# Antibody design against Cas2

The target was CRISPR-associated endoribonuclease Cas2: MILISYDISDTKLRTKFMKYILRFGNRVQMSVYEIDNSSRVLKNIMADIENEFMPKFSEADSILIMNLSASSEVIRMGHAVHDESDLLIV

The starting Fv, with heavy (HC) and light (LC) chains each numbered sequentially: VH: QVQLQQSGAELSKPGASVKMSCKASGYTFTNSAMHWIKQRPGQGLEWIGYILPDNGDTEYNQNFKDKATLTADKSSSTAYMELSSLTSEDSAVYYCARRYLGLAYWGQGTTLTVSS VL: DIQLTQSPSSLAVSAGDNVTMSCKSSQSSSGFFSSSISLAWYQQKPGQSPKLLIYWASDRYSGVPDRFTGSGSGTDFTLTISRVQVEDLAIYYCHQQGDTYTFGGGTKLEIK

A model of the two together, with the target as the first chain:
């Protein structure tokens, strides 16, 4: 499983990156995406990040890429977690 | 087994609206974009748009921005498309498709006939 | 908007033949390296929904026979079907996996 998380301050750049990454994956939550598990695709994504996005980053901007093994545990908690779970009312 | 079950055939008049559904099962509905595609009789495929069921975000083909409205109901795992101001040009088969690598899973299609 | 032009529009071959069809993009989009591989191929048999064959220009979807091969990059893409079988009778569509999500016009394959 490949997860990409981003923290991009400029709204226009953040929206451009979100629309870009949707080509390769699915939203897990705000600013966190699961990417198609292909080393070829990941290489192209990293090249695009380096050439088209990083030159426009502010000092606080970052992208985190996590390549998780099949044995990795991913736990989701909170009100916005939806599978068949009941909605918790506050 | 991923399945996309679309609503039945529709017969409508010009100027009306129609809302069709796509019920998803066999996967976590909120994890995948749902795409909608139009195919007129004897014609090719035309992309309408997608919805992210997690938060309701949408993207539309510019040709459909004033024609189609995409929504999703997370509690029933169902995506919807509403077509407004119907004309004979809207007579087509409409597919929903789940994005997974490409558009890997397609519904059976909903046939819309707009008759004068 | 990016247009995809498929050729030929139709062809007829004998079972066992090799077939090649083309998909050409009107432009290489936006300067992204990933745009050079952002193409999928679909098969639509008569009376059926489309089925995914190839994604990311050359990756074969699960269950697709290895006689289906996608190749190309940039603006020029090719689907090759080796040892064509009677069940390959279909219309084949290319599809951009981003930007405008455009479909090509299709190539109809007939088997004698």
């Amino acid at each position: 499983m490949i997860l990409i998380s981003y923290d991009i301050s400029d709204t226009k750049l953040r929206t451009k990156f979100m629309k870009y990454i949707l080509r390769f994956g699915n939203r897990v939550q705000m600013s966190v995406y699961e990417i198609d598990n292909s080393s070829r695709v990941l290489k192209n994504i990293m090249a695009d990040i380096e050439n088209e996005f990083m030159p426009k980053f502010s000092e606080a901007d970052s992208i985190l890429i996590m390549n998780l093994s099949a044995s990795s545990e991913v736990i989701r908690m909170g009100h916005a977690v939806h599978d068949e779970s009941d909605l918790l009312i506050v | 087994q991923v399945q996309l079950q679309q609503s039945g055939a529709e017969l409508s008049k010009p100027g009306a609206s129609v809302k069709m559904s796509c019920k998803a099962s066999g996967y976590t509905f909120t994890n995948s974009a749902m795409h909608w595609i139009k195919q007129r009789p004897g014609q090719g495929l035309e992309w309408i748009g997608y919805i992210l069921p997690d938060n309701g975000d949408t993207e539309y083909n510019q040709n459909f921005k004033d024609k189609a409205t995409l929504t999703a109901d997370k509690s029933s795992s169902t995506a919807y498309m509403e077509l407004s101001s119907l004309t004979s040009e809207d007579s087509a088969v409409y597919y929903c498709a789940r994005r997974y690598l490409g558009l890997a899973y397609w519904g059976q299609g909903t046939t819309l006939t707009v008759s004068s | 908007d990016i247009q995809l032009t498929q050729s030929p529009s139709s062809l007829a071959v004998s079972a066992g033949d090799n077939v090649t069809m083309s998909c050409k993009s009107s432009q290489s989009s936006s300067g992204f390296f990933s745009s050079s591989i952002s193409l999928a191929w679909y098969q639509q048999k008569p009376g059926q929904s489309p089925k995914l064959l190839i994604y990311w220009a050359s990756d074969r979807y699960s269950g697709v026979p290895d006689r289906f091969t996608g190749s190309g990059s940039g603006t020029d893409f090719t689907l090759t079907i080796s040892r064509v079988q009677v069940e390959d009778l279909a219309i084949y569509y290319c599809h951009q996996q981003g930007d405008t999500y455009t479909f090509g016009g299709g190539t109809k394959l007939e088997i004698k």

All structures and binding changes described here are computed predictions, not experimental observations.

## The loops around target R23 and D48

The first step was HC R99E + LC S34A. HC R99, in CDR3, had formed a salt bridge with target D36 and hydrogen-bonded to the R23 backbone; LC S34, in CDR1, had hydrogen-bonded to target D48. The pair ranked far lower than the start, and no reliable pose emerged. An acid near target D36, the missing serine hydroxyl, or both could have been responsible.

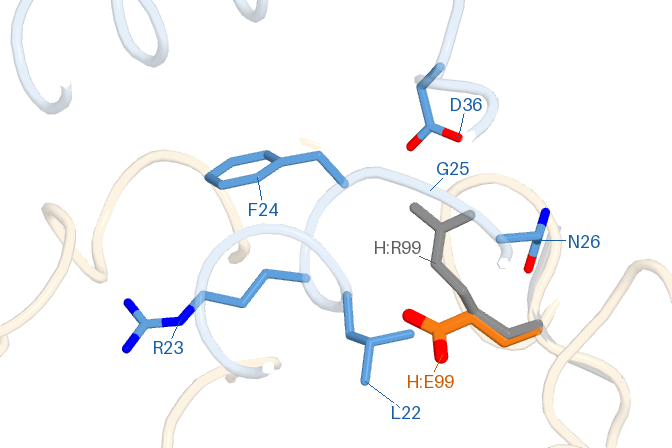
HC R99E overlaid on the starting pose near target R23 and D36, with the old side chain gray, the new orange and the target blue. In every panel, a dashed line is a polar contact in that particular model; a bond that most other predictions lack is treated as absent in the text.

Next, LC F32Q + A57D replaced a ring lying against target Y20, R23, D48, E52 and F53, and an alanine that grazed R40. The ranking held level, so the start remained the current lead. LC D57 gained a salt bridge to target R40, while LC Q32 only brushed K16 and E52. Gain and loss may have cancelled.

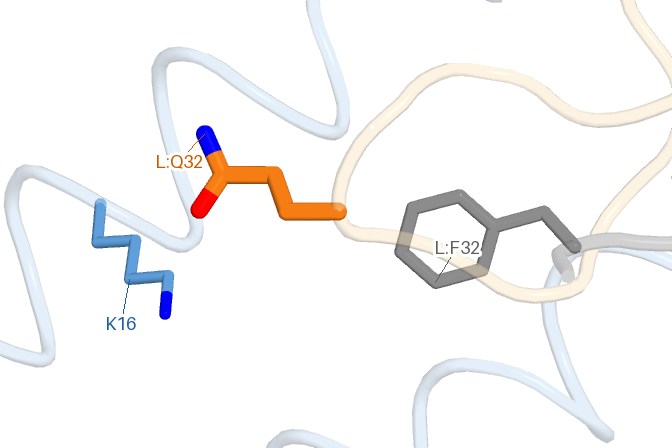
LC F32Q near target K16, with the old binder overlaid on the new pose.

LC S34E + Y101R changed the serine bonded to target D48 and a CDR3 tyrosine at the edge of R23. This variant ranked far lower and could not be placed with confidence. Both mutations set like charges near each other, a plausible cause, though neither was tested alone.

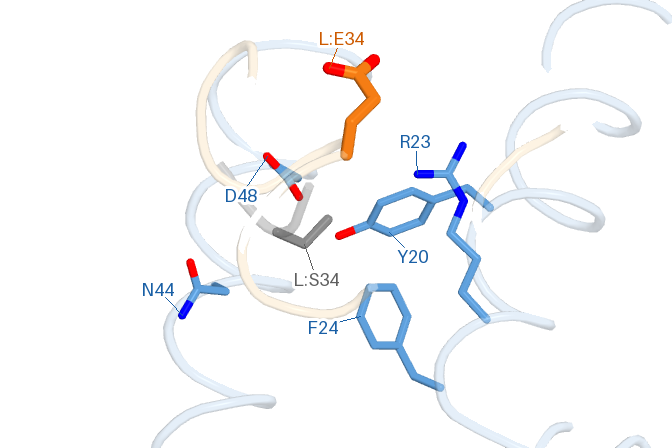
LC S34E overlaid on the starting pose near target F24 and D48.

LC Y101W enlarged that same peripheral tyrosine and left the ranking essentially unchanged. The tryptophan also merely skimmed target R23, so its extra surface apparently went unused.

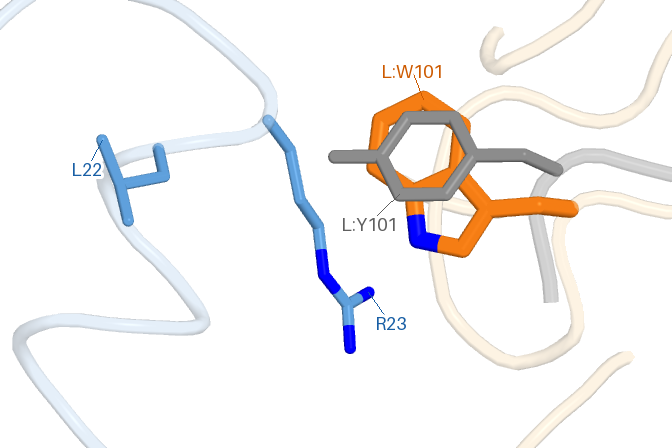
LC Y101W beside target L22 and R23.

In LC G98P + D99E, the glycine had lightly touched target R23 and the aspartate had formed a salt bridge with it. The result ranked far below the current lead, with no dependable pose. Proline may have distorted CDR3, or the longer acid may have fitted poorly.

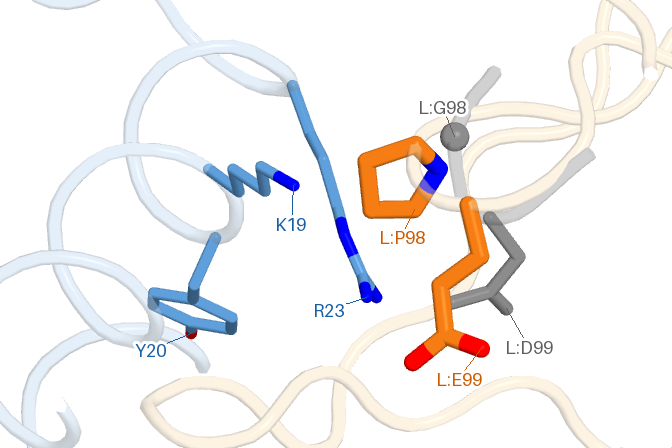
LC G98P + D99E overlaid on the starting pose near target K19, Y20 and R23.

## HC CDR3 and LC CDR1

HC L101Y + LC S35N altered a leucine resting on target D36 and a serine just within reach of R23. It ranked higher and became the current lead. HC Y101 packed against target D36 and N37 and made hydrogen bonds to that loop, while LC N35 only grazed N44. The salt bridge from LC D59 to target R40 disappeared. A ring with a polar tip plausibly suited this polar loop, but the gain belonged to the pair.

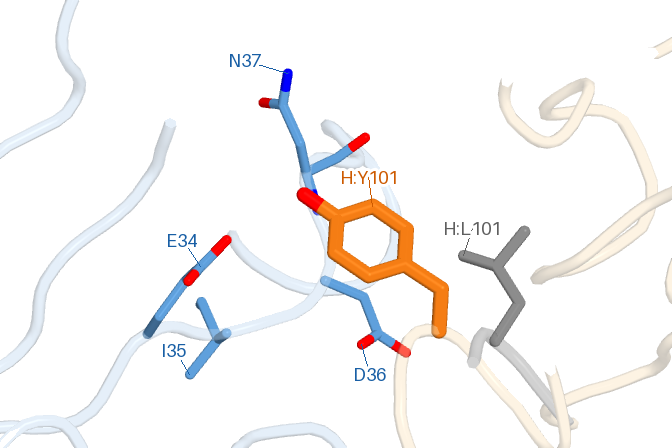
HC L101Y beside target I35, D36 and N37.

LC F32L shrank the ring then lying on target Y20 and R23. The ranking barely moved, and the mutation was not kept. Leucine settled against target R23 and F24, suggesting that aromaticity was unnecessary here.

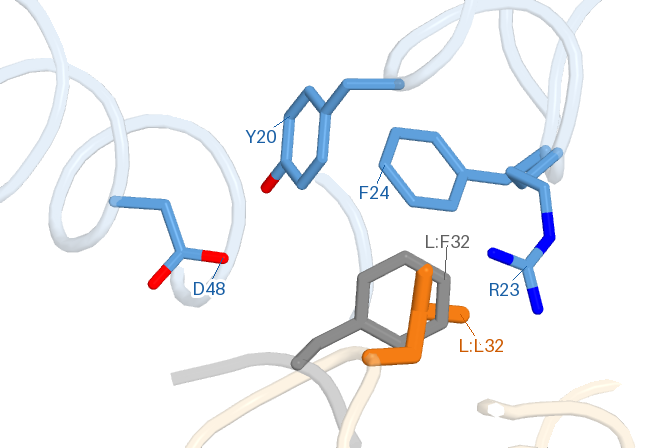
LC F32L among target Y20, R23, F24 and D48.

The next step, HC R99F + LC F33A, removed the arginine bonded to target D36 and the R23 backbone, along with a ring that lay against E52. This design ranked higher and took over as the current lead. HC F99 packed on target R23, and LC A33 kept its backbone hydrogen bond to D48. HC Y101 lost some hydrogen bonds but reached target F24, and HC L52 reached M18 and K19. The interface may have settled into better packing; the arginine's salt bridge was evidently dispensable.

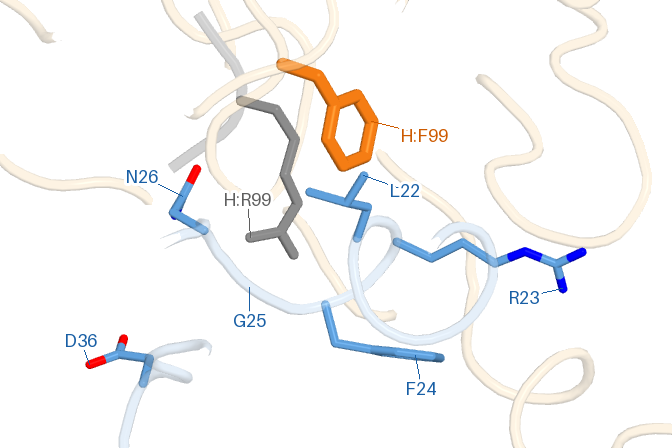
HC R99F near target R23, F24 and D36.

HC F99G then stripped away the ring that had lain on target R23. It ranked about level with the current lead and was set aside. Glycine made no lasting contact and LC D99 lost its salt bridge to target R23, but HC S32 and R98 gained hydrogen bonds to N26. These may have compensated, and the ring itself seemed inessential.

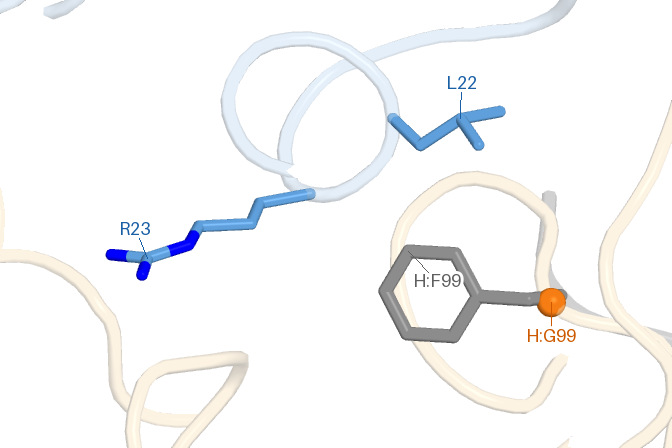
HC F99G near target L22 and R23.

With LC F32M, replacing the ring now against target Y20, D48, E52 and F53, the ranking was again unchanged and the current lead stayed. Methionine covered the same residues, consistent with a tolerant patch.

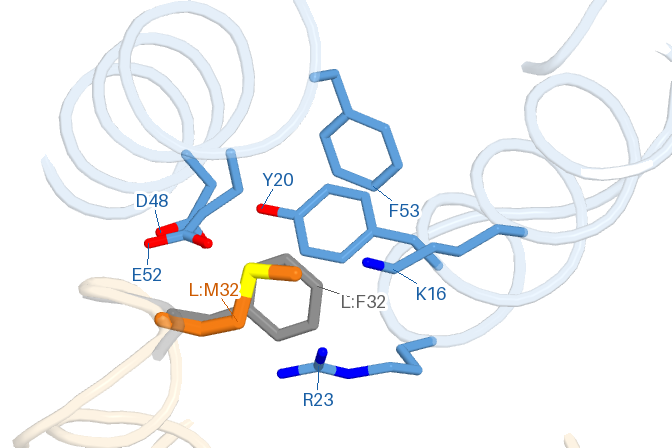
LC F32M among target Y20, D48, E52 and F53.

HC Y101K + LC S58Y exchanged a tyrosine spanning target F24, G25, I35 and D36, and a CDR2 serine hydrogen-bonded to R40. The pair ranked neither higher nor lower and was not carried forward. HC K101 formed a salt bridge with target D36, and LC Y58 packed against R40. Each traded one kind of interaction for another, perhaps of similar worth.

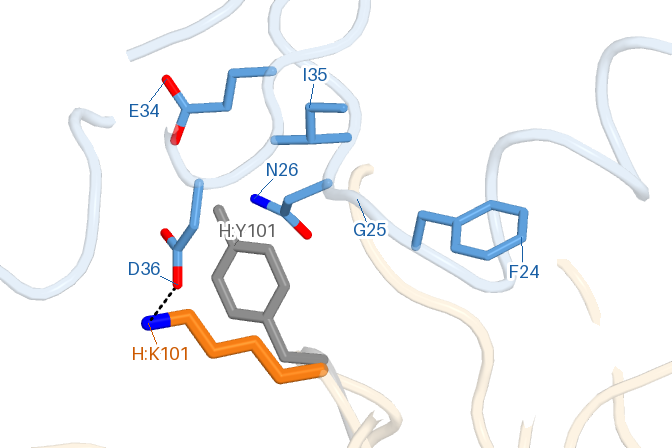
HC Y101K near target F24, I35 and D36.

## LC CDR3 and the contacts around target R27

LC D99E, this time alone, lengthened the acid paired with target R23. It tied with the current lead, which was retained. The glutamate held no stable contact, so that salt bridge appeared optional. This cast suspicion on LC G98P in the earlier pair, although the background had since changed.

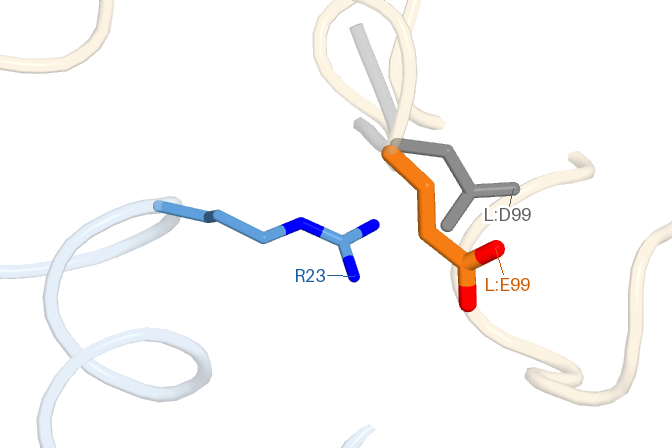
LC D99E near target R23.

HC L52M changed a CDR2 leucine that sat against target M18, K19 and L22. On its own it ranked higher, giving a new current lead. Methionine kept target L22 and extended to R27, while HC Y50 gained packing on L22, HC D54 met R27 and HC S32 bonded to N26. The flexible, unbranched chain probably fitted better between helix and strand.

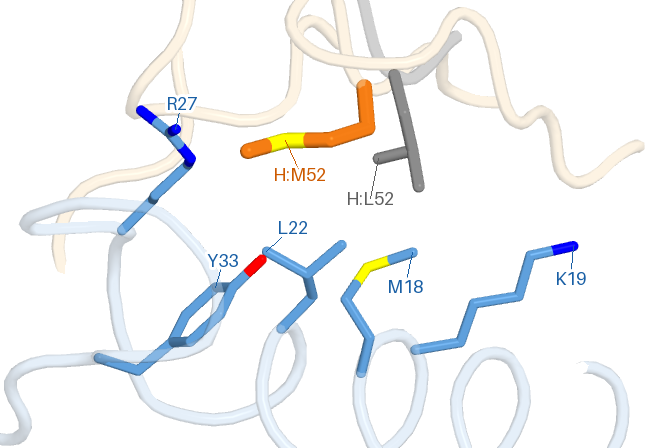
HC L52M among target M18, K19, L22 and R27.

HC Y27S + LC D99W replaced a CDR1 tyrosine at the fringe of target H82 and E84, and the aspartate paired with R23. This step ranked lower. HC S27 only brushed target S85, LC W99 found no steady partner, and HC R98 lost its salt bridge to E84. Since losing the R23 pairing had been tolerated before, tryptophan's bulk or the loss of a loop-supporting tyrosine seemed likelier causes.

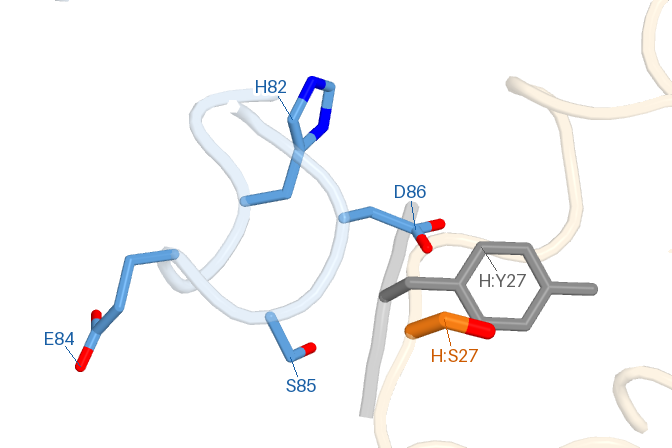
HC Y27S near target H82, E84 and S85.

In HC N31Y + LC D59L, the asparagine had hydrogen-bonded to both the backbone and side chain of target R27. The aspartate had lain near target D36 and was again paired with R40. The variant ranked far lower. HC Y31 packed on target R27, V28, A80 and H82 without those hydrogen bonds, and LC L59 scarcely reached D36 and S38. Added packing apparently could not replace the polar contacts, though the mutations were not separated.

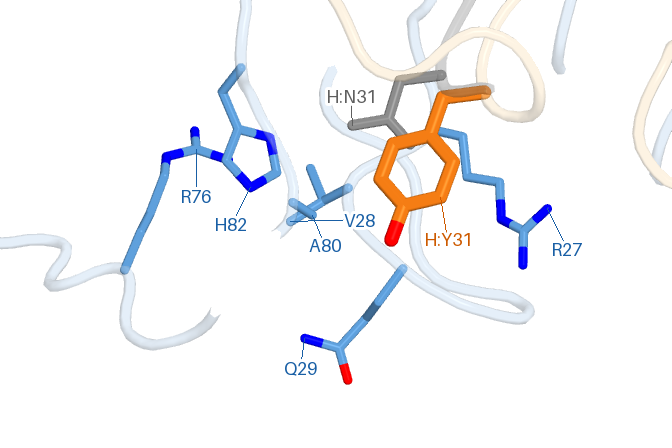
HC N31Y near target R27, V28, A80 and H82.

## What the predictions favor on Cas2

The best design carried HC L52M + R99F + L101Y and LC F33A + S35N. It ranked far higher than the start, with a confidently predicted interface.

Its sequence was: VH: QVQLQQSGAELSKPGASVKMSCKASGYTFTNSAMHWIKQRPGQGLEWIGYIMPDNGDTEYNQNFKDKATLTADKSSSTAYMELSSLTSEDSAVYYCARFYYGLAYWGQGTTLTVSS VL: DIQLTQSPSSLAVSAGDNVTMSCKSSQSSSGFASNSISLAWYQQKPGQSPKLLIYWASDRYSGVPDRFTGSGSGTDFTLTISRVQVEDLAIYYCHQQGDTYTFGGGTKLEIK

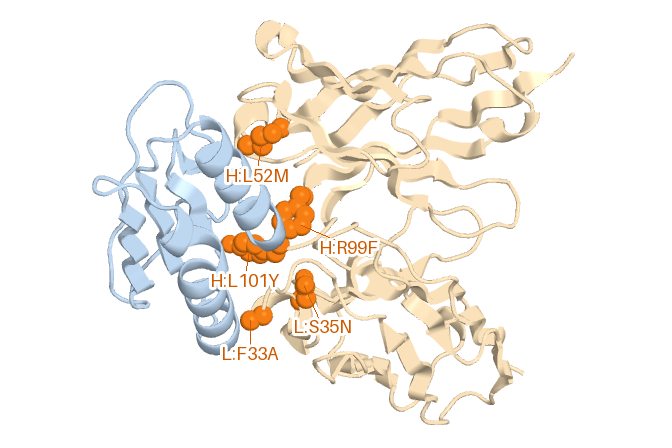
The final complex, with the target pale blue, the binder pale orange and mutated side chains as orange spheres.

The predictions favored a flexible hydrophobic residue at HC 52, bridging target L22 and R27, the only gain traced to a single mutation. Beside target D36, they favored a large residue with a polar end at HC 101: tyrosine, or perhaps lysine. Small hydrogen-bonding residues appeared to anchor the interface, with HC N31 on target R27 and LC S34 on D48, although both were changed only in pairs. LC W56 against target F24 and V41, and HC E59 against K19, persisted but went untested.

There was more freedom at LC 32, which accepted phenylalanine, leucine or methionine, and at HC 99, where phenylalanine and glycine ranked alike. The salt bridge from LC D99 to target R23 was optional.

On evidence from paired mutations, the predictions argued against acids facing target D36 or D48 from HC 99 or LC 34, arginine at LC 101 beside target R23, proline at LC 98, and trading the polar contacts with target R27 and R40 for hydrophobic bulk.